# Nanobody recognition of a ParE-like toxin

The target was a ParE-like toxin domain from a type II toxin-antitoxin system of unclassified Bacillota.

Target sequence: MYEVIVPHSVKRDLKKLDRAVAREIVQRLGELAYNPTLGTPLSGNLSHLNKLEVRYRTIEYRIVYKIVRERIEIHVIHIGTRENFYSELRRRL

Starting nanobody: QLQLVESGGGLVQAGGSMRLSCAASRNTSNYEVGWHRQAPGKQRELVAKIVLFLTDYADSVKGRFTISRDNTKNTVYLQMNSLKVEDTAVYYCAAKKIGRSSPYWGQGTQVTVSS

Here is the predicted structure of the unmutated complex.
Amino acid sequence: MYEVIVPHSVKRDLKKLDRAVAREIVQRLGELAYNPTLGTPLSGNLSHLNKLEVRYRTIEYRIVYKIVRERIEIHVIHIGTRENFYSELRRRL
Amino acid sequence: QLQLVESGGGLVQAGGSMRLSCAASRNTSNYEVGWHRQAPGKQRELVAKIVLFLTDYADSVKGRFTISRDNTKNTVYLQMNSLKVEDTAVYYCAAKKIGRSSPYWGQGTQVTVSS
């Protein structure tokens, strides 16, 4: 089982969300700790990162994370909606 | 191993306030930390929990109790206001990593609310 690392930038991402959505996302982080391969790799030169899509009501959210196998850790990079996803992610990298 | 030590319990009159502390032996910023309570003859019940910054409360304590975290002291607090006789119980701190099912438990601290 992997340890989930949530940095300050990602805590800010979660704070922007409705409480119910943030709670759902934290549940999915728990699932990632148990199974890091639930998400899919990003494309191109970002293929070392993974995304997990979380649908809540009519909105689709994405958790971007990195699997650090040598430390048995999942590092959360970004949480946001599908809209403006790559521009937001680039600012985080 | 994570060790948890509760403190701050005692005797208080109804309507009063009390703050419990749960000191951890190491950083718990990525843990779900909760307060549970067990009154005589009843099952242990969740009172409040905090994971990252998200807080959840039992309906019976909403508006009266506040859970908070100080990561610089590895300590989680339970501020209890407007205490009722029904709040009398042993209060336990529990902590688990996100995704784990088995928490570490503290020893408990007694809270007694007199009318």
């Amino acid at each position: 089982m992997y340890e989930v690392i949530v940095p300050h930038s990602v805590k800010r991402d979660l704070k922007k969300l409705d409480r119910a959505v943030a709670r759902e996302i934290v549940q999915r982080l728990g699932e990632l700790a148990y199974n890091p391969t639930l998400g899919t790799p990003l494309s191109g030169n970002l293929s070392h990162l993974n995304k997990l899509e979380v649908r809540y009501r009519t909105i689709e959210y994405r958790i971007v994370y990195k699997i650090v196998r040598e430390r048995i850790e999942i590092h959360v990079i970004h949480i946001g909606t599908r809209e403006n996803f790559y521009s937001e992610l680039r600012r985080r990298l | 191993q994570l060790q948890l030590v509760e403190s701050g319990g005692g005797l208080v009159q109804a309507g009063g306030s009390m703050r419990l502390s749960c000191a951890a032996s190491r950083n718990t910023s990525n843990y779900e930390v909760g307060w549970h309570r067990q009154a005589p003859g009843k099952q242990r019940e969740l009172v409040a929990k905090i994971v990252l910054f998200l807080t959840d409360y039992a309906d019976s304590v909403k508006g009266r109790f506040t859970i908070s975290r100080d990561n610089t002291k590895n300590t989680v607090y339970l501020q209890m206001n407007s205490l009722k006789v029904e709040d009398t119980a042993v209060y336990y701190c529990a902590a688990k990593k996100i995704g784990r099912s088995s928490p570490y438990w503290g020893q408990g601290t007694q809270v007694t609310v007199s009318s």

Numbering is sequential along each chain, not an antibody scheme. The site joined the target's N-terminal strand and adjoining loops (M1, E3 to V6) to a helical surface running from K11 to Y34. It offered hydrophobic L14, A22, V26 and L29 alongside basic K11, K15, R19 and R23.

In the starting binder's CDR2 loop, V51 lay against target V26, F53 against L14 and K15, and L54 against A22 and V26. Salt bridges linked binder D56 to target R23, and K97 in CDR3 to target E3.

All structures and outcomes were computed predictions, not measurements.

## Trial 1: G99I

From what the model said, G99I likely diminished binding. Binder G99 had only grazed target M1 and G30, and with isoleucine the binder could not be placed reliably. A side chain may have crowded the loop or restricted its backbone. The start remained the working design.

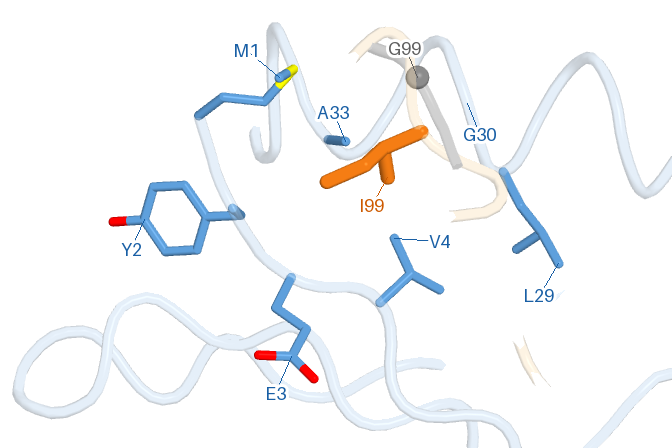
G99I near target M1, G30 and A33, with the old residue gray, the new orange and the target blue. In every panel, a dashed line is a polar contact in that particular model; a bond that most other predictions lack is treated as absent in the text.

## Trial 2: L54Y+R100T

Per the run, L54Y+R100T appeared to compromise predicted binding. Binder L54 had rested on target A22 and V26, while R100 brushed target M1. Tyrosine may have fitted the helix poorly, but the variant's pose was uncertain and neither edit was isolated. Both were dropped.

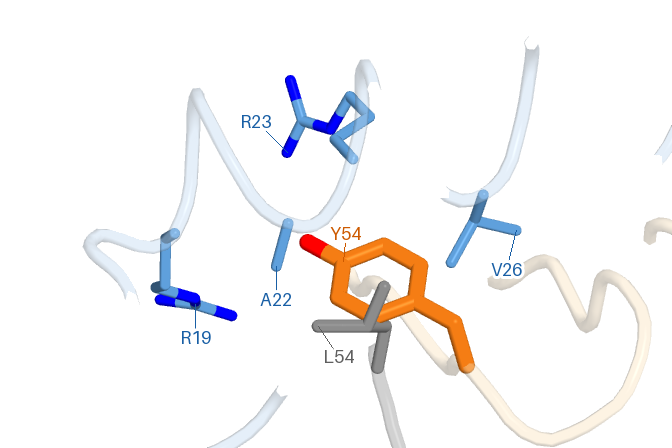
L54Y beside target R19, A22, R23 and V26.

## Trial 3: F53V+D56W

With F53V+D56W, predicted affinity improved greatly, and this became the working design. Binder V53 kept phenylalanine's contacts with target L14 and K15 and added K11. W56 gave up the salt bridge to target R23 and found no steady partner.

Elsewhere, binder L52 gained packing against target L14, and the G99 backbone hydrogen-bonded to target Y34. The smaller valine may have let the loops settle closer, although neither edit could be credited alone.

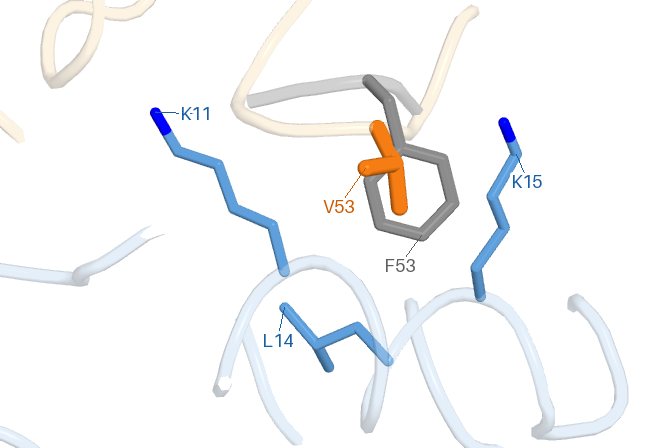
F53V beside target K11, L14 and K15.

## Trial 4: L52F+G99R

The model indicated that L52F+G99R likely diminished binding greatly. Binder L52 had met target V6 and L14, whereas F52 met V4, V6, V26 and L29. R99 lay against target E31, without the hydrogen bond to Y34.

The pose shifted, with binder N30 hydrogen-bonding to the backbone of target Y2 and V4, and I98 reaching target Q27. These gains apparently did not compensate as binder V53, L54 and K97 parted from target L14, R23 and E3, respectively. The pair was discarded.

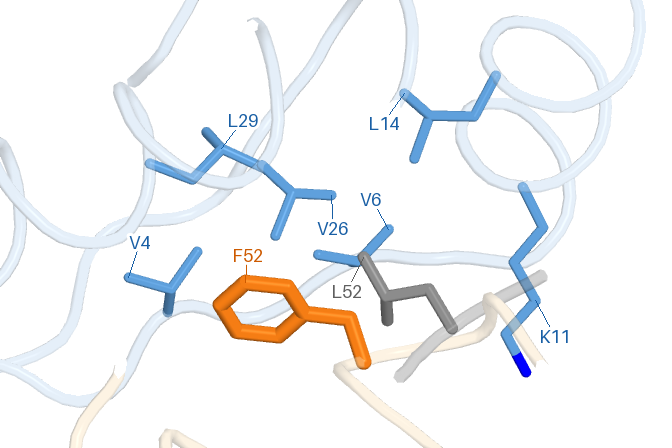
L52F among target V4, V6, L14, V26 and L29.

## Trial 5: L52F

Per the run, L52F alone appeared to compromise predicted binding severely. The ring kept leucine's contacts with target V6 and L14 and added K11, V26 and L29. The contacts did not explain the loss, though the ring may have been too bulky for this hydrophobic patch. Leucine stayed.

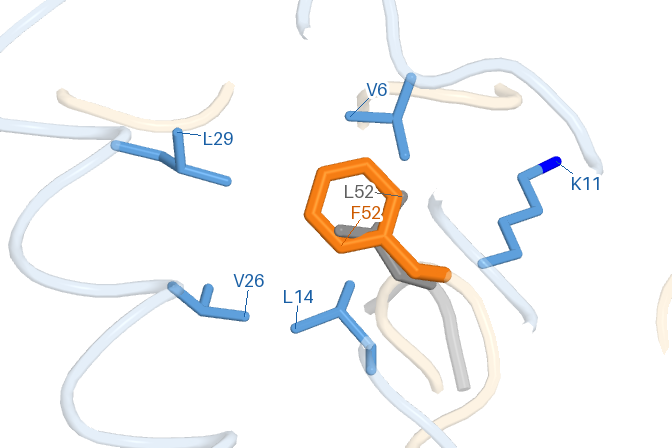
L52F among target V6, K11, L14, V26 and L29.

## Trial 6: V53E

With V53E, predicted affinity fell far below that of the working design. Glutamate still touched target K11 and formed a salt bridge with K15, but left L14. Binder L54 also lost target R23 and V26. The charge pair seemed a poor exchange for nonpolar packing, and valine was kept.

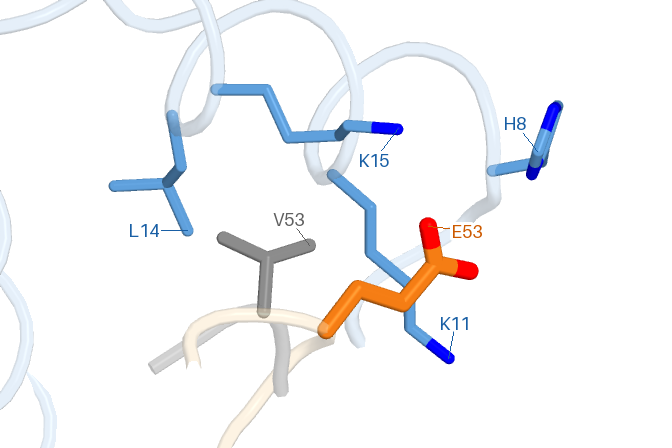
V53E beside target H8, K11, L14 and K15.

## Trial 7: I98L+G99N

According to the model, I98L+G99N likely weakened binding greatly. Binder I98 had leaned on target L29, and the G99 backbone had bonded to target Y34. No dependable pose emerged. Altered branching or the loss of glycine could have disturbed CDR3, and neither edit was retained.

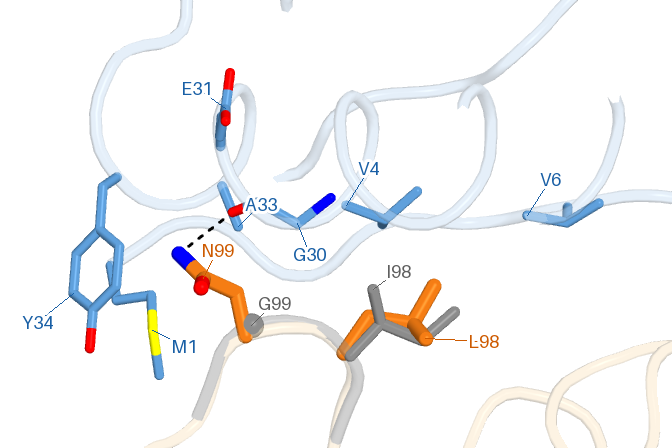
I98L+G99N near target M1, V4, G30 and Y34.

## Trial 8: L52G+R100L

Per the run, L52G+R100L appeared to reduce predicted binding sharply. Binder L52 had covered target V6 and L14, and R100 had lain against target M1. Glycine removed a hydrophobic side chain, a plausible cost, but the paired edit and an uncertain pose left the cause open. The working design stood.

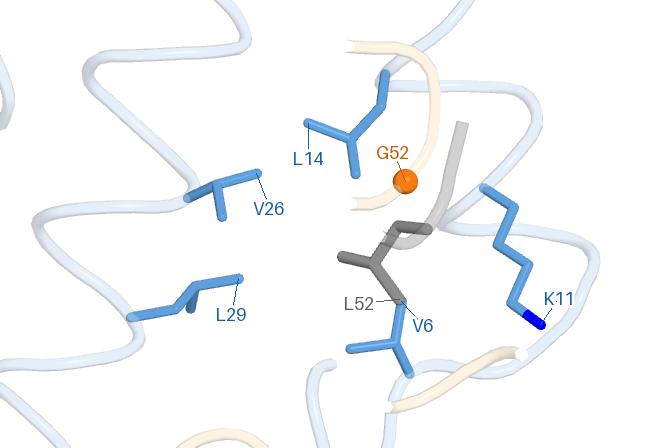
L52G among target V6, L14, V26 and L29.

## Trial 9: L54I

With L54I, predicted affinity diminished against the working design. Isoleucine kept target A22 and R23 but lost V26. The backbone of binder T55 gained a hydrogen bond to target R23, while V53 lost target L14. Branching nearer the backbone probably suited this helix less well, and leucine remained.

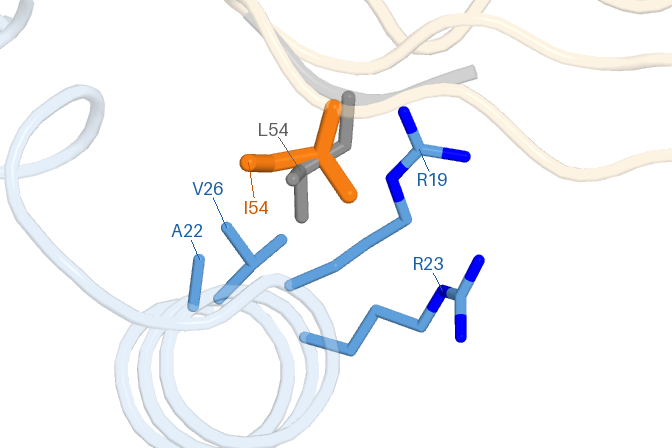
L54I beside target R19, A22, R23 and V26.

## Trial 10: L52R+R100Y

From what the model said, L52R+R100Y likely diminished binding greatly. The variant had no reliable pose, so the fate of the contacts with target V6, L14 and M1 was unknown. Burying arginine where leucine had met nonpolar residues would be costly, though tyrosine may also have contributed. Both edits were dropped.

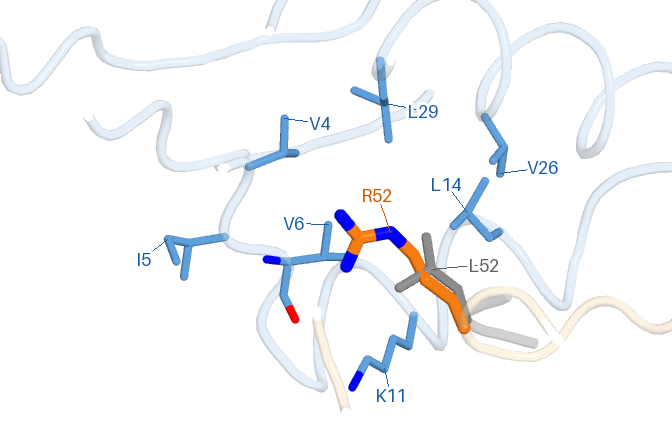
L52R near target V6, L14 and V26, with the variant laid onto the earlier design's pose.

## Trial 11: N30Y

Per the run, N30Y appeared to compromise predicted binding severely. N30, in the binder's CDR1, had lightly touched target V4, I5, V6 and K11. Tyrosine may have lacked room beside the strand, but the complex was too uncertain to show this. Asparagine stayed.

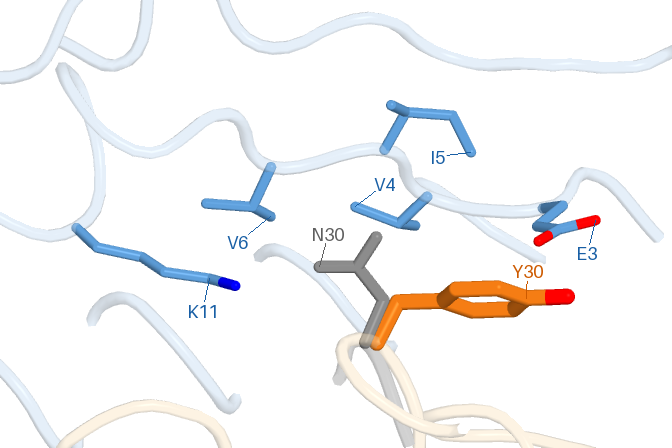
N30Y near target V4, I5, V6 and K11, with the variant laid onto the earlier design's pose.

## Trial 12: Y31M

With Y31M, predicted affinity improved over the working design, and the edit was carried forward. Neither tyrosine nor methionine touched the target steadily, so direct contacts did not explain the gain. An indirect effect on the shape of CDR1 was possible.

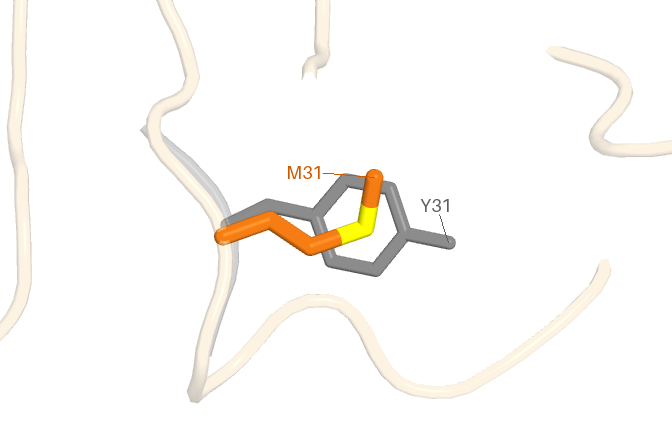
Y31M, with no target residue close enough to be drawn.

## Trial 13: L54I+G99Y

The model indicated that L54I+G99Y likely weakened binding greatly. Binder L54 had spanned target A22, R23 and V26, while G99 now only skimmed target M1 and G30. The variant could not be placed with confidence and was discarded. L54I had already been unfavorable alone, and tyrosine may have added crowding.

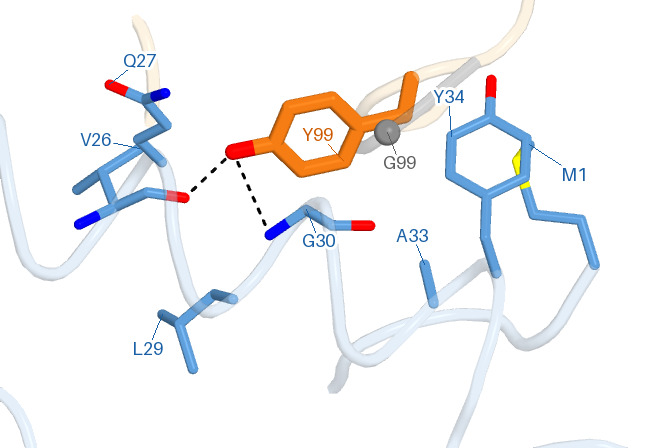
G99Y near target M1, G30, A33 and Y34.

## Trial 14: S29Q+L54E

Per the run, S29Q+L54E appeared to lower predicted binding sharply. Binder Q29 turned a glancing contact with target K11 into a hydrogen bond, and E54 formed a salt bridge with target R23. However, position 54 lost target V26, and I98 lost target L29. Polar gains again seemed not to repay hydrophobic losses, and neither edit was kept.

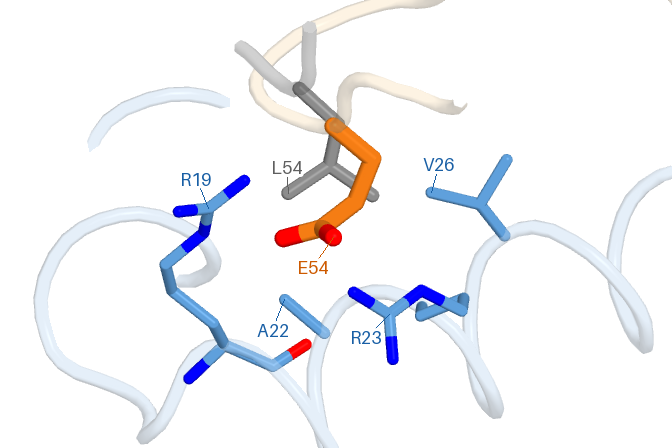
L54E beside target R19, A22, R23 and V26.

## Trial 15: L52Y

With L52Y, predicted affinity dropped far below that of the working design. Tyrosine retained target V6 and L14 and reached K11 and V26. Meanwhile, binder V53 lost target L14, and L54 lost target R23 and V26. The ring may have lifted its neighbors off the surface. Leucine was retained.

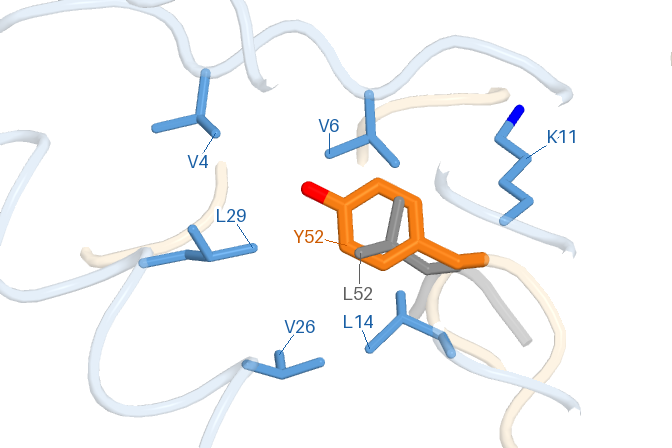
L52Y among target V6, K11, L14 and V26.

## Trial 16: G99N

According to the model, G99N likely diminished binding greatly. Asparagine rested against target M1, which glycine had only grazed, but binder K97 lost its salt bridge to target E3. Even a modest side chain may have distorted CDR3, consistent with the other replacements here. Glycine stayed.

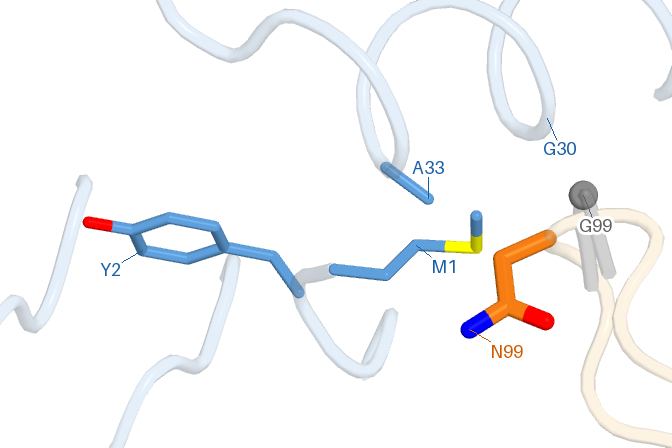
G99N near target M1, Y2, G30 and A33.

## Trial 17: V51W

Per the run, V51W appeared to compromise predicted binding severely. Valine had touched target V26, while tryptophan also reached V4, L29 and G30. The pose shifted, bringing binder N30 to target V6 and K11, and L52 to target V26. Binder L52 and V53 both lost target L14, and V53 also lost K11. The indole probably displaced CDR2, and the edit was dropped.

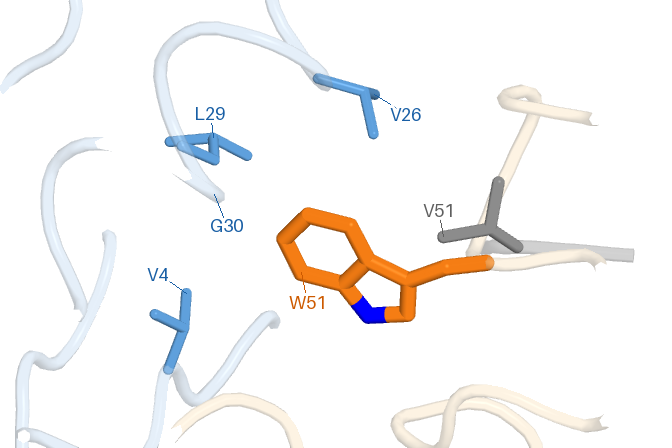
V51W beside target V4, V26, L29 and G30.

## Trial 18: N30Y+L52W

With N30Y+L52W, predicted affinity fell steeply, and the working design stood. Binder N30 had lain against target I5 and hydrogen-bonded to the V6 backbone, while L52 covered target V6 and L14. No trustworthy pose resulted. Crowding was plausible, since aromatic residues had fared poorly at each position separately.

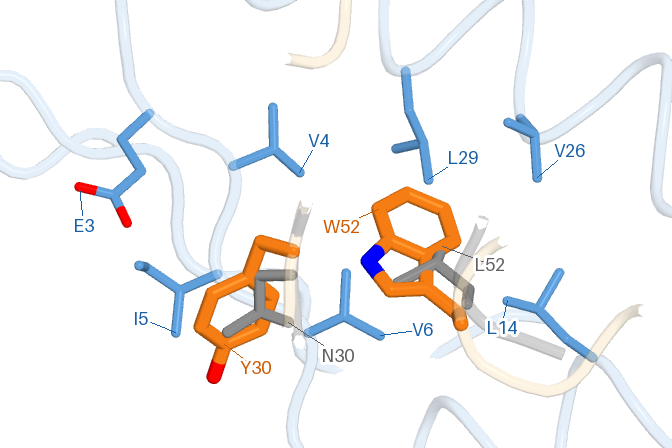
N30Y+L52W near target I5, V6, L14 and V26.

## Trial 19: W56D+R100K

From what the model said, W56D+R100K likely enhanced binding, and both edits were kept. Where tryptophan had lacked a steady partner, the restored aspartate formed salt bridges with target R19 and R23. Binder K100 lay against target M1, as arginine had. Charge pairing was a plausible source of the gain, but the edits were not separated.

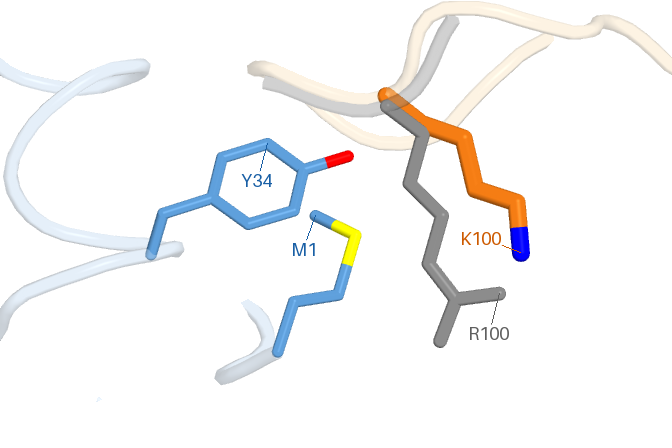
R100K beside target M1 and Y34.

## The resulting design

The best design was Y31M+F53V+R100K, with position 56 back at its original aspartate. Its predicted binding was far better than that of the start, and its interface was modelled with confidence.

Final sequence: QLQLVESGGGLVQAGGSMRLSCAASRNTSNMEVGWHRQAPGKQRELVAKIVLVLTDYADSVKGRFTISRDNTKNTVYLQMNSLKVEDTAVYYCAAKKIGKSSPYWGQGTQVTVSS

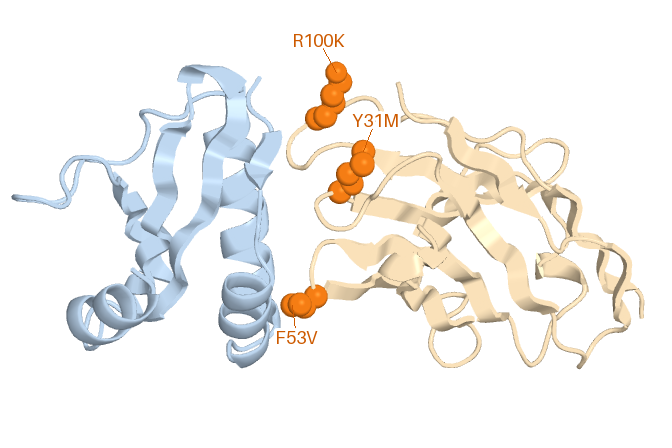
The final complex, with the target pale blue, the binder pale orange and side chains that differ from the start as orange spheres.

## What this target wanted from a binder

The predictions favored compact aliphatic side chains in CDR2: V51 on target V26, L52 on V6 and L14, V53 on K11 and L14, and L54 on A22, R23 and V26. Shape appeared to matter as well as hydrophobicity, since even isoleucine did not match leucine at position 54.

Around this core, they favored acidic D56 facing target R19 and R23, and basic K97 facing target E3. Small, polar N30 bonded to the target's V6 backbone. In CDR3, I98 covered target L29, G99 offered its backbone to target Y34, and K100 met target M1. Methionine was preferred to tyrosine at binder position 31 without any steady contact.

The predictions argued against aromatic residues at binder positions 30, 51 and 52, against replacing G99, and against charges at 53 or 54 that came at the expense of packing. New contacts generally did not help when the binder loosened its hold on target L14 or V26.